# Editing a minibinder against a pyridoxamine 5'-phosphate oxidase domain protein

The surface covered by this binder is made of a short stretch of strand, parts of nearby helices and the adjoining loops. It mixes nonpolar side chains, many of them leucines, with histidines and charged groups. It belongs to a pyridoxamine 5'-phosphate oxidase N-terminal domain-containing protein from Pseudomonadota, and the sequence shown may be one domain of that protein.

Target sequence: MTNVNLSELYAPPSEMIVKAVLDHLLPFHLSYLKAATFFCLASGSADGLDASPRGGAAGFVHALDSKTVAFADWPGNNRIASLTNLQQDDRIGMLFLFPGLEIFMRINGHAAISTHPELLQALAEGARLPKTAVVVKLDEVLFHCGKAINRAKLWTEEARLDRKALPSPGELVAAITGADSGAAQAMDEGYDTAMRGQLY

Starting binder, 79 residues: FNYKLVSAIVRQSLGPDLARRVIVDYKRAVGDNDFESDTLTVKNEEDFRKIIAVLEKHLAAGEDDPGLKDLIDFLKWEL

This is the structural model for those sequences.
Amino acid sequence: MTNVNLSELYAPPSEMIVKAVLDHLLPFHLSYLKAATFFCLASGSADGLDASPRGGAAGFVHALDSKTVAFADWPGNNRIASLTNLQQDDRIGMLFLFPGLEIFMRINGHAAISTHPELLQALAEGARLPKTAVVVKLDEVLFHCGKAINRAKLWTEEARLDRKALPSPGELVAAITGADSGAAQAMDEGYDTAMRGQLY
Amino acid sequence: FNYKLVSAIVRQSLGPDLARRVIVDYKRAVGDNDFESDTLTVKNEEDFRKIIAVLEKHLAAGEDDPGLKDLIDFLKWEL
Repeated sequence: MTNVNLSELYAPPSEMIVKAVLDHLLPFHLSYLKAATFFCLASGSADGLDASPRGGAAGFVHALDSKTVAFADWPGNNRIASLTNLQQDDRIGMLFLFPGLEIFMRINGHAAISTHPELLQALAEGARLPKTAVVVKLDEVLFHCGKAINRAKLWTEEARLDRKALPSPGELVAAITGADSGAAQAMDEGYDTAMRGQLY
Repeated sequence: FNYKLVSAIVRQSLGPDLARRVIVDYKRAVGDNDFESDTLTVKNEEDFRKIIAVLEKHLAAGEDDPGLKDLIDFLKWEL
């Protein structure tokens, strides 16, 4: 079995790139966190890896100090693989996207699941209290260039997909379960209701 | 900035003895008479400035808690 020798193909990162990886937040990281509405959460266990989306109002990931961030866990489909993974292996990755900007922010660290009442109250959305919060102790924070966004034209009008160009959620479920087109339409109506009303 | 987080931030950043003294001093500064609670409430920017001022007085008085200066810097950036 022949392994690819990556050191023959790639130079080491520059000294500037190495120095740009910090183990604490600076004011400009805090500015980005205040604007952040979306990140992808990476977690894993001996059973495998998971990536899941997280979204909220601007600032939904809160800095508690220069080495700690926290965010509420809100309902989805009750598949809590990310939380289950973090209890087995507390390493967490966070990849922030900023609509309209050609830059990412990455936070890697160690997470704990908290039910501390004072924290949950501070993270409430109106009258809705989250069941848990994820508290992340940072190992590293870095900005990542947005060339992938530019290649994808991600923030452009031409990148927008027509809902009808791909199977709807109801059509996907119906195909898996064997349901007919009437059931698929009802499932789509239920999906639309959930997406607008069951966010918290 | 979410002022509801300030109580948790202060208690997490400082050793327990200093945190208690800071909370008591802050409560006196804002007229909060609930000295039995070990939490603080920041309602507005005026209160937020007062907790920062209380922390700065402790730093100036020579407190050597390793989290104190970092806490002050973090909160002042949010001001």

All structures and binding outcomes here come from computation rather than measurement.

The starting binder meets the target mainly through its first and fourth helices. Helix 1 lies against target residues His62, Leu64, Asp65, Glu118 and Ala122, while helix 4 covers Pro27, Leu30, Lys34 and part of the strand. Each trial alters the working design, meaning the best design so far, and is compared with it.

## Trial 1: Q12M

With Q12M in place, the binder is predicted to bind the target more loosely. Gln12, in binder helix 1, makes a hydrogen bond to the target's Asp65. Methionine has a similar reach but no donor to offer a carboxylate, and the variant cannot be placed reliably on the target. Loss of that bond is a plausible cause. Gln12 stays.

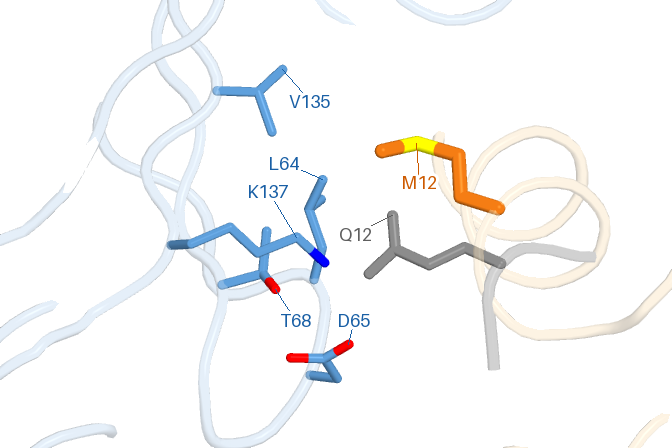
The Q12M edit near target Leu64, Asp65 and Lys137, with the old side chain in gray, the new one in orange and target residues in blue. The close-ups each come from a single predicted structure, whose polar contacts are dashed; the text counts only contacts that most of the models share.

## Trial 2: S13N

S13N is predicted to make a tighter binder than the working design. Ser13, in helix 1, has no consistent contact with the target, whereas the longer asparagine just reaches the target's Leu64 and Asp65. An amide may suit this partly polar spot, though such light contact does not fully explain the gain. Asn13 is carried forward.

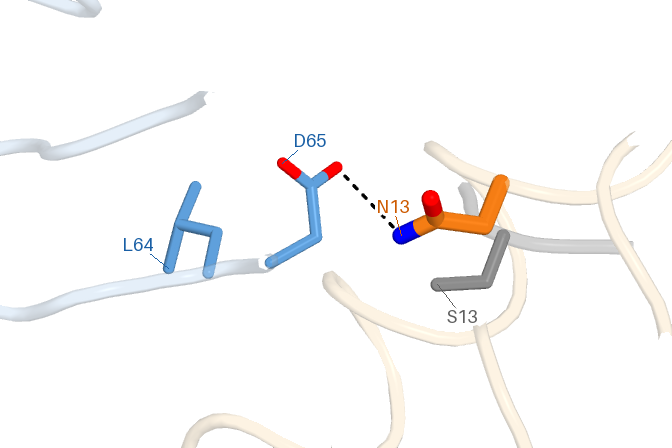
The S13N edit beside target Leu64 and Asp65.

## Trial 3: K4L

The K4L variant's predicted grip on the target is far looser than before. Lys4, in helix 1, rests against the target's Ala122, and with leucine there the binder has no dependable position. Lysine offers a slender, flexible stem with a charged tip that can face water, and a branched, wholly nonpolar side chain may fit less well. That one contact hardly explains so large a loss. Lys4 is retained.

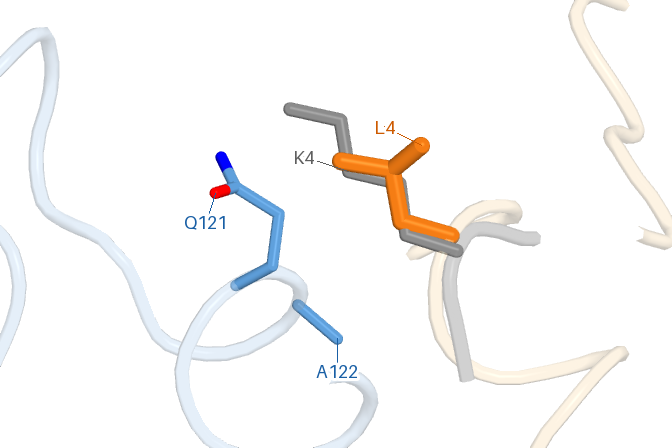
The K4L edit with target Gln121 and Ala122.

## Trial 4: E78M

E78M pushes predicted binding downward. Glu78, in binder helix 4, forms a salt bridge with the target's Lys34. Methionine keeps a long side chain but gives up the negative charge, and the modelled complex becomes uncertain. Length alone seems unable to replace the charge pair, and the edit is dropped.

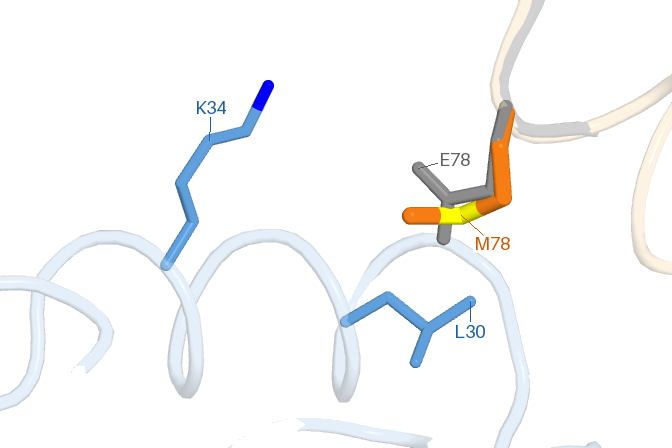
The E78M edit with target Leu30 and Lys34.

## Trial 5: E78A

Once E78A is made, the binder is expected to hold the target more loosely. Alanine also removes the salt bridge to the target's Lys34, and again no clear binding arrangement emerges. A long neutral side chain and a short one both lose ground, which points to the charge as the useful feature. Glu78 remains.

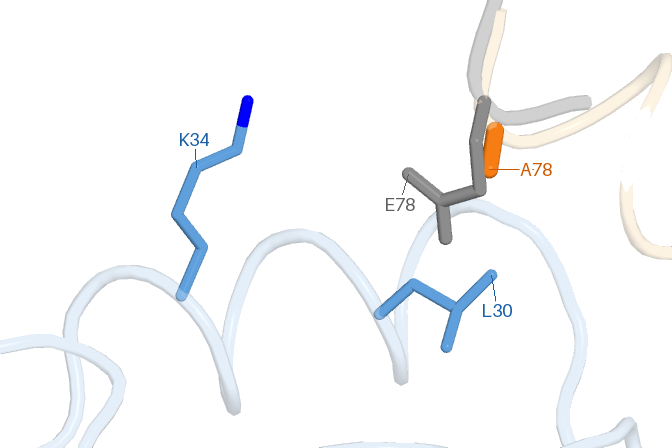
The E78A edit with target Leu30 and Lys34.

## Trial 6: N2M+I9F

N2M+I9F makes a far looser binder in the prediction. Asn2, in the binder's opening loop, lies against the target's His62 and hydrogen bonds to the backbone of Ala122. Ile9, in helix 1, contacts the target's Leu64. Methionine lacks asparagine's amide, and phenylalanine may be too bulky for the space isoleucine fills. The variant's placement is too uncertain to check either idea, and this trial cannot divide the loss between the edits. Neither is kept.

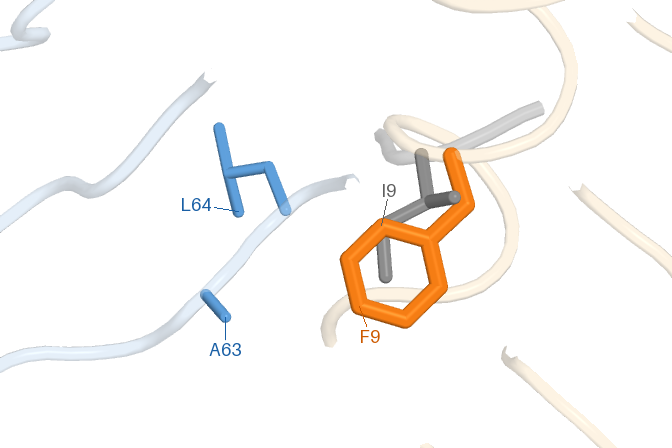
The I9F edit with target Ala63 and Leu64.

## Trial 7: A8Y

The A8Y variant's computed grip is far tighter than before. Ala8, in helix 1, only grazes the target's Glu118. Tyrosine reaches much farther and settles against Leu64, His116 and Leu119 of the target. Its broad ring suits the leucines and the histidine ring, so the gain probably comes from covering a patch that alanine leaves unfilled. Tyr8 joins Asn13 in the working design.

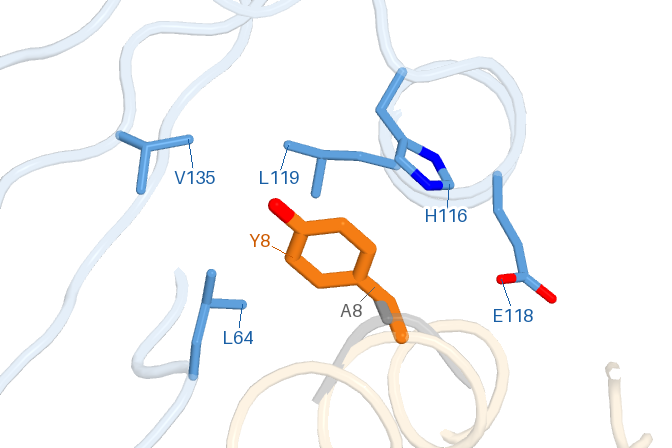
The A8Y edit among target Leu64, His116, Glu118, Leu119 and Val135.

## Trial 8: I9Y

I9Y pushes predicted binding sharply downward. The binder's Ile9 sits against the target's Leu64, and the tyrosine variant has no trustworthy bound arrangement. There may be too little room for a ring here, which would also fit the result for the pair containing I9F. Neighbors in a helix point about 100 degrees apart, so positions 8 and 9 can have very different needs. Ile9 stays.

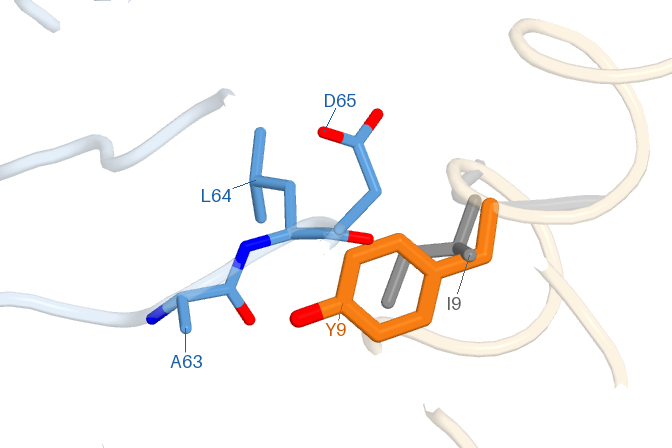
The I9Y variant laid onto the earlier design's pose, with target Ala63, Leu64 and Asp65.

## Trial 9: N13K

With N13K in place, the binder is predicted to bind about as before. Asn13 only skims the target's Leu64 and Asp65, while lysine lies against Asp65 and forms a salt bridge with it. The binder's Tyr8 also gains contact with target Glu118. However, the new positive charge sits close to the target's Lys137, and repulsion may cancel the attraction. A salt bridge has to be judged together with the charges around it. The working design keeps Asn13.

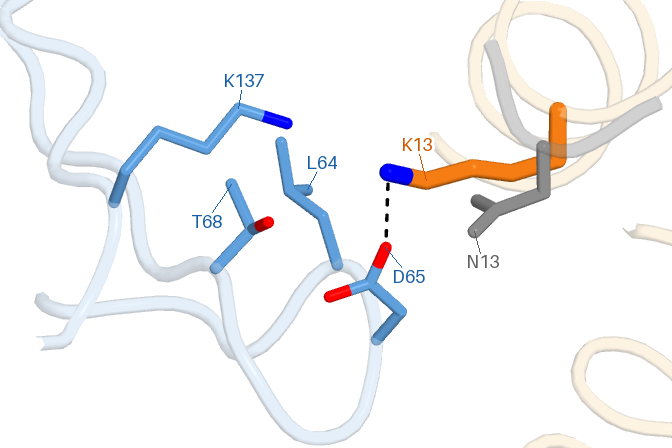
The N13K edit with target Leu64, Asp65, Thr68 and Lys137.

## Trial 10: F74L

F74L is expected to give a looser binder than the working design. Phe74, in helix 4, spans the target's Leu30, Ala63, Leu64 and Asp65, and leucine keeps all of these except Asp65.

Other contacts shift too. Binder residues Asn13 and Asp70 gain hydrogen bonds to the target's Leu64 backbone and Ser66, respectively. The binder's Trp77 trades target Leu26 for Ser31, and its Leu5 loses target Leu64. The smaller side chain seems to change how the binder sits, with the new polar contacts failing to repay the lost packing. Phe74 is retained.

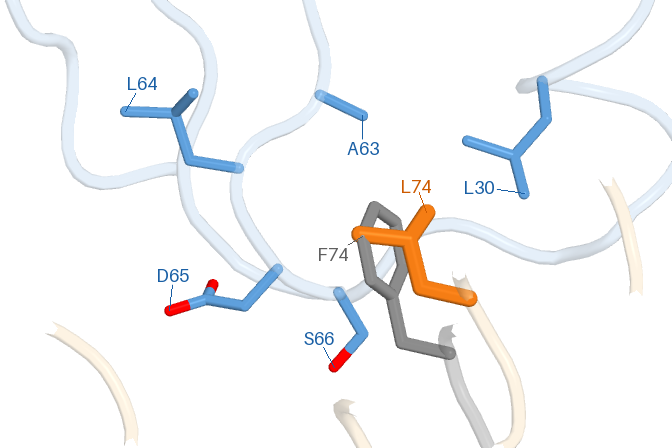
The F74L edit with target Leu30 and the stretch from Ala63 to Ser66.

## Trial 11: K4V+N13R

The K4V+N13R variant's modelled grip is far looser than before. Valine keeps the contact that Lys4 makes with target Ala122. Arginine replaces the faint contacts of Asn13 with close packing and a salt bridge to target Asp65, while the binder's Asn2 loses its contact with target His62.

These changes do not readily explain so large a drop. The K4L and N13K results cast suspicion on the loss of Lys4, but neither valine nor arginine is tested alone. Both edits are dropped.

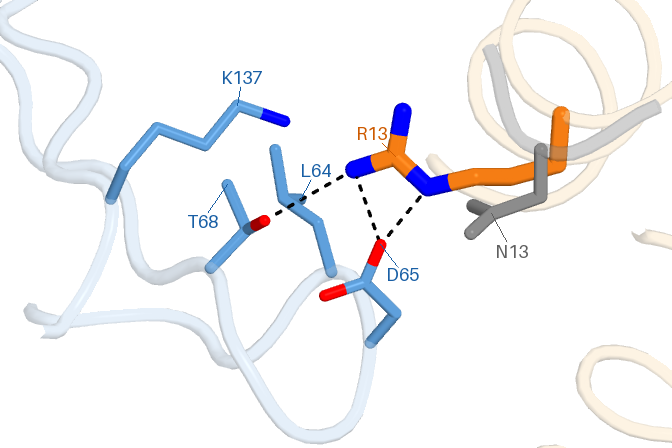
The N13R edit with target Leu64, Asp65, Thr68 and Lys137.

## Trial 12: I9W+R11H

I9W+R11H drives computed binding steeply downward. In the working design, Ile9 contacts the target's Leu64, and Arg11, also in helix 1, forms a salt bridge with the target's Glu118. Where the variant would sit is unclear. Crowding by tryptophan would agree with the other aromatic variants at position 9, but the shorter, mostly neutral histidine may contribute as well. The working design is unchanged.

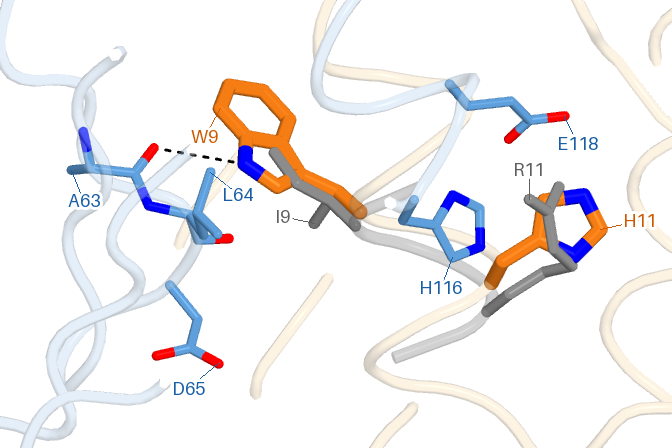
The I9W+R11H edits with target Ala63, Leu64, Asp65, His116 and Glu118.

## Trial 13: Y8S

Once Y8S is made, the binder is predicted to bind far more loosely. Tyr8 covers the target's Leu64, His116 and Leu119, whereas serine only brushes Glu118 and Leu119. Serine retains a hydroxyl but is nearly as small as alanine, supporting the inference that this position needs bulk and reach. Tyr8 stays.

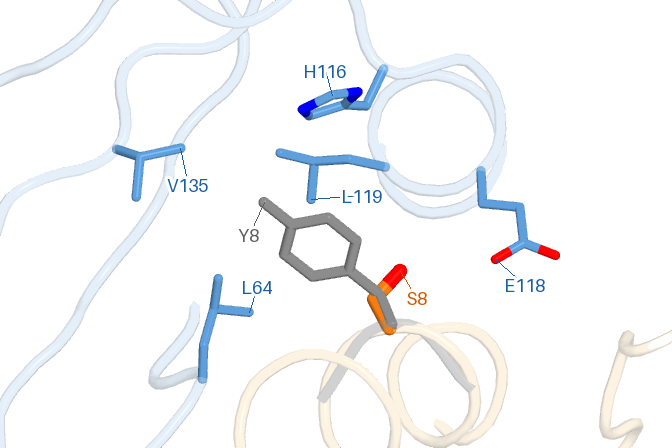
The Y8S edit among target Leu64, His116, Glu118 and Leu119.

## Trial 14: F74N

F74N is computed to make a far looser binder. Asparagine keeps the contact with target Asp65 but gives up those that Phe74 makes with Leu30, Ala63 and Leu64. Leucine at this position preserves those nonpolar contacts and costs less, so covering them is probably the main contribution of Phe74. The edit is not kept.

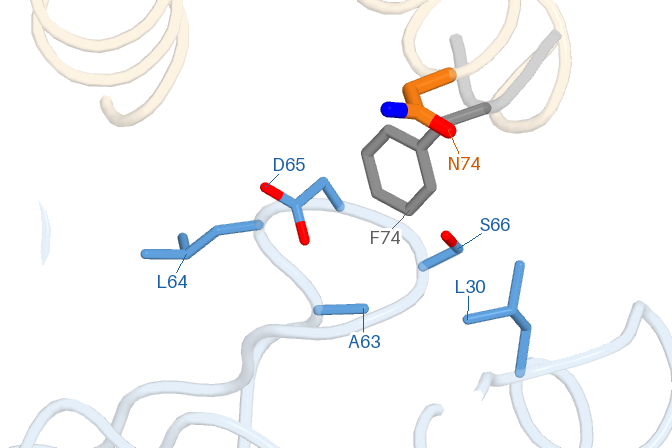
The F74N edit with target Leu30, Ala63, Leu64 and Asp65.

## Trial 15: R11N+W77M

The R11N+W77M variant's predicted grip is tighter than before. Asn11 gives up arginine's salt bridge to the target's Glu118, leaving only a glancing contact. In helix 4, Met77 covers the same target residues as tryptophan: Leu26, Pro27 and Leu30. Meanwhile, the binder's Tyr8 gains contact with target Glu118, and its Glu78 with target Leu30.

Smaller side chains may let both helices settle more snugly, but neither edit can be credited alone. Both are carried forward.

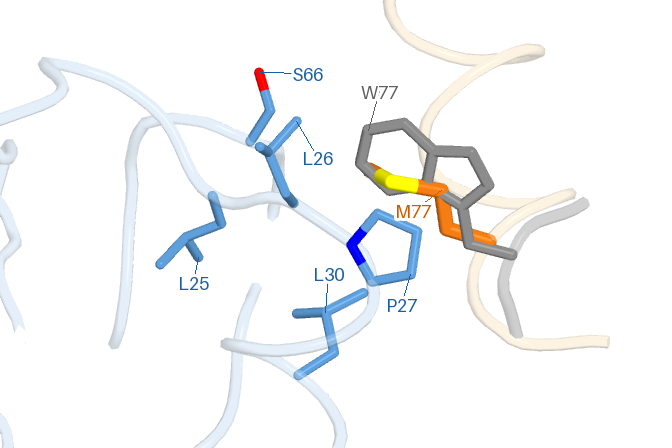
The W77M edit with target Leu25, Leu26, Pro27, Leu30 and Ser66.

## Trial 16: Y8L

Y8L pushes expected binding downward. Leucine retains tyrosine's contacts with the target's His116, Glu118 and Leu119 but loses Leu64. Thr39, in a binder loop, also loses its contact with target Glu118. The penalty is milder than that of serine in the earlier working design, as would be expected if leucine fills part of the space. Tyr8 is retained.

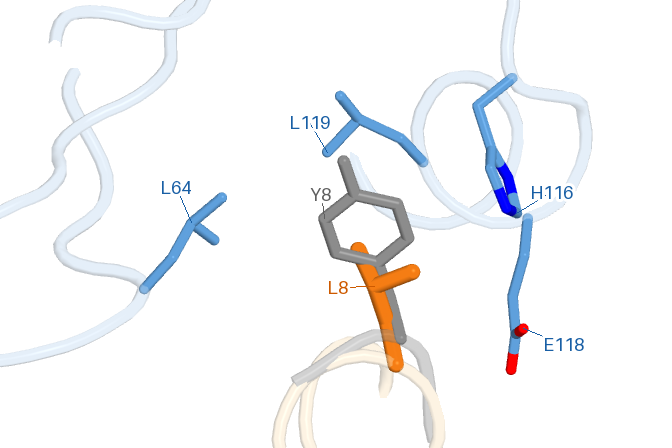
The Y8L edit among target Leu64, His116, Glu118 and Leu119.

## The final design: A8Y+R11N+S13N+W77M

The best design overall is the one from trial 15. It is predicted to bind far more tightly than the start, and its interface is modelled with confidence.

Final sequence: FNYKLVSYIVNQNLGPDLARRVIVDYKRAVGDNDFESDTLTVKNEEDFRKIIAVLEKHLAAGEDDPGLKDLIDFLKMEL

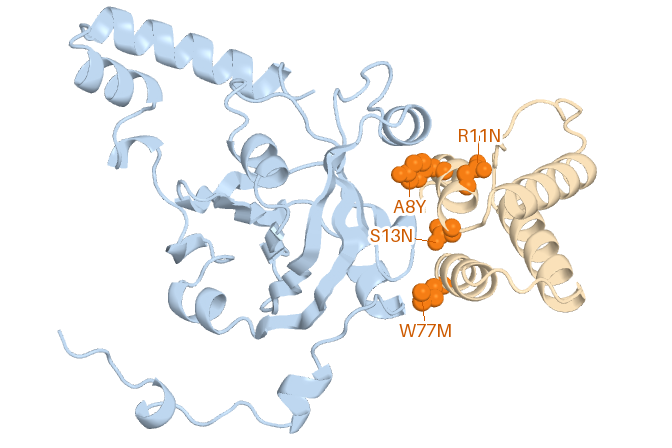
The whole final complex, with the target in pale blue, the binder in pale orange and the side chains that differ from the start as orange spheres.

## What this target wants from a binder

The predictions favor aromatic side chains at binder positions 8 and 74, both in contact with the target's Leu64. Tyr8 extends from there to target His116, Glu118 and Leu119, and Phe74 to target Leu30, Ala63 and Asp65. At either position leucine falls short, and the small polar residue tried fares much worse. The binder's Leu5 and Ile9 add aliphatic contacts with Leu64, and methionine at position 77, tested only alongside Asn11, serves to cover target Leu26, Pro27 and Leu30.

Around this center, the predictions favor particular polar residues on the binder: glutamate at 78 opposite target Lys34, lysine at 4 beside target Ala122, and asparagine at 13, where lysine does about as well. Glutamine is preferred to methionine at 12, although its hydrogen bond to target Asp65 is not among the final contacts. The binder's Asn2 and Ser7 keep hydrogen bonds to the target's Ala122 backbone and Glu118, respectively, but neither is tested alone.

The changes to avoid, by these predictions, are aromatic rings at position 9, branched nonpolar residues at 4, loss of the charge at 78, and smaller side chains at 8 or 74.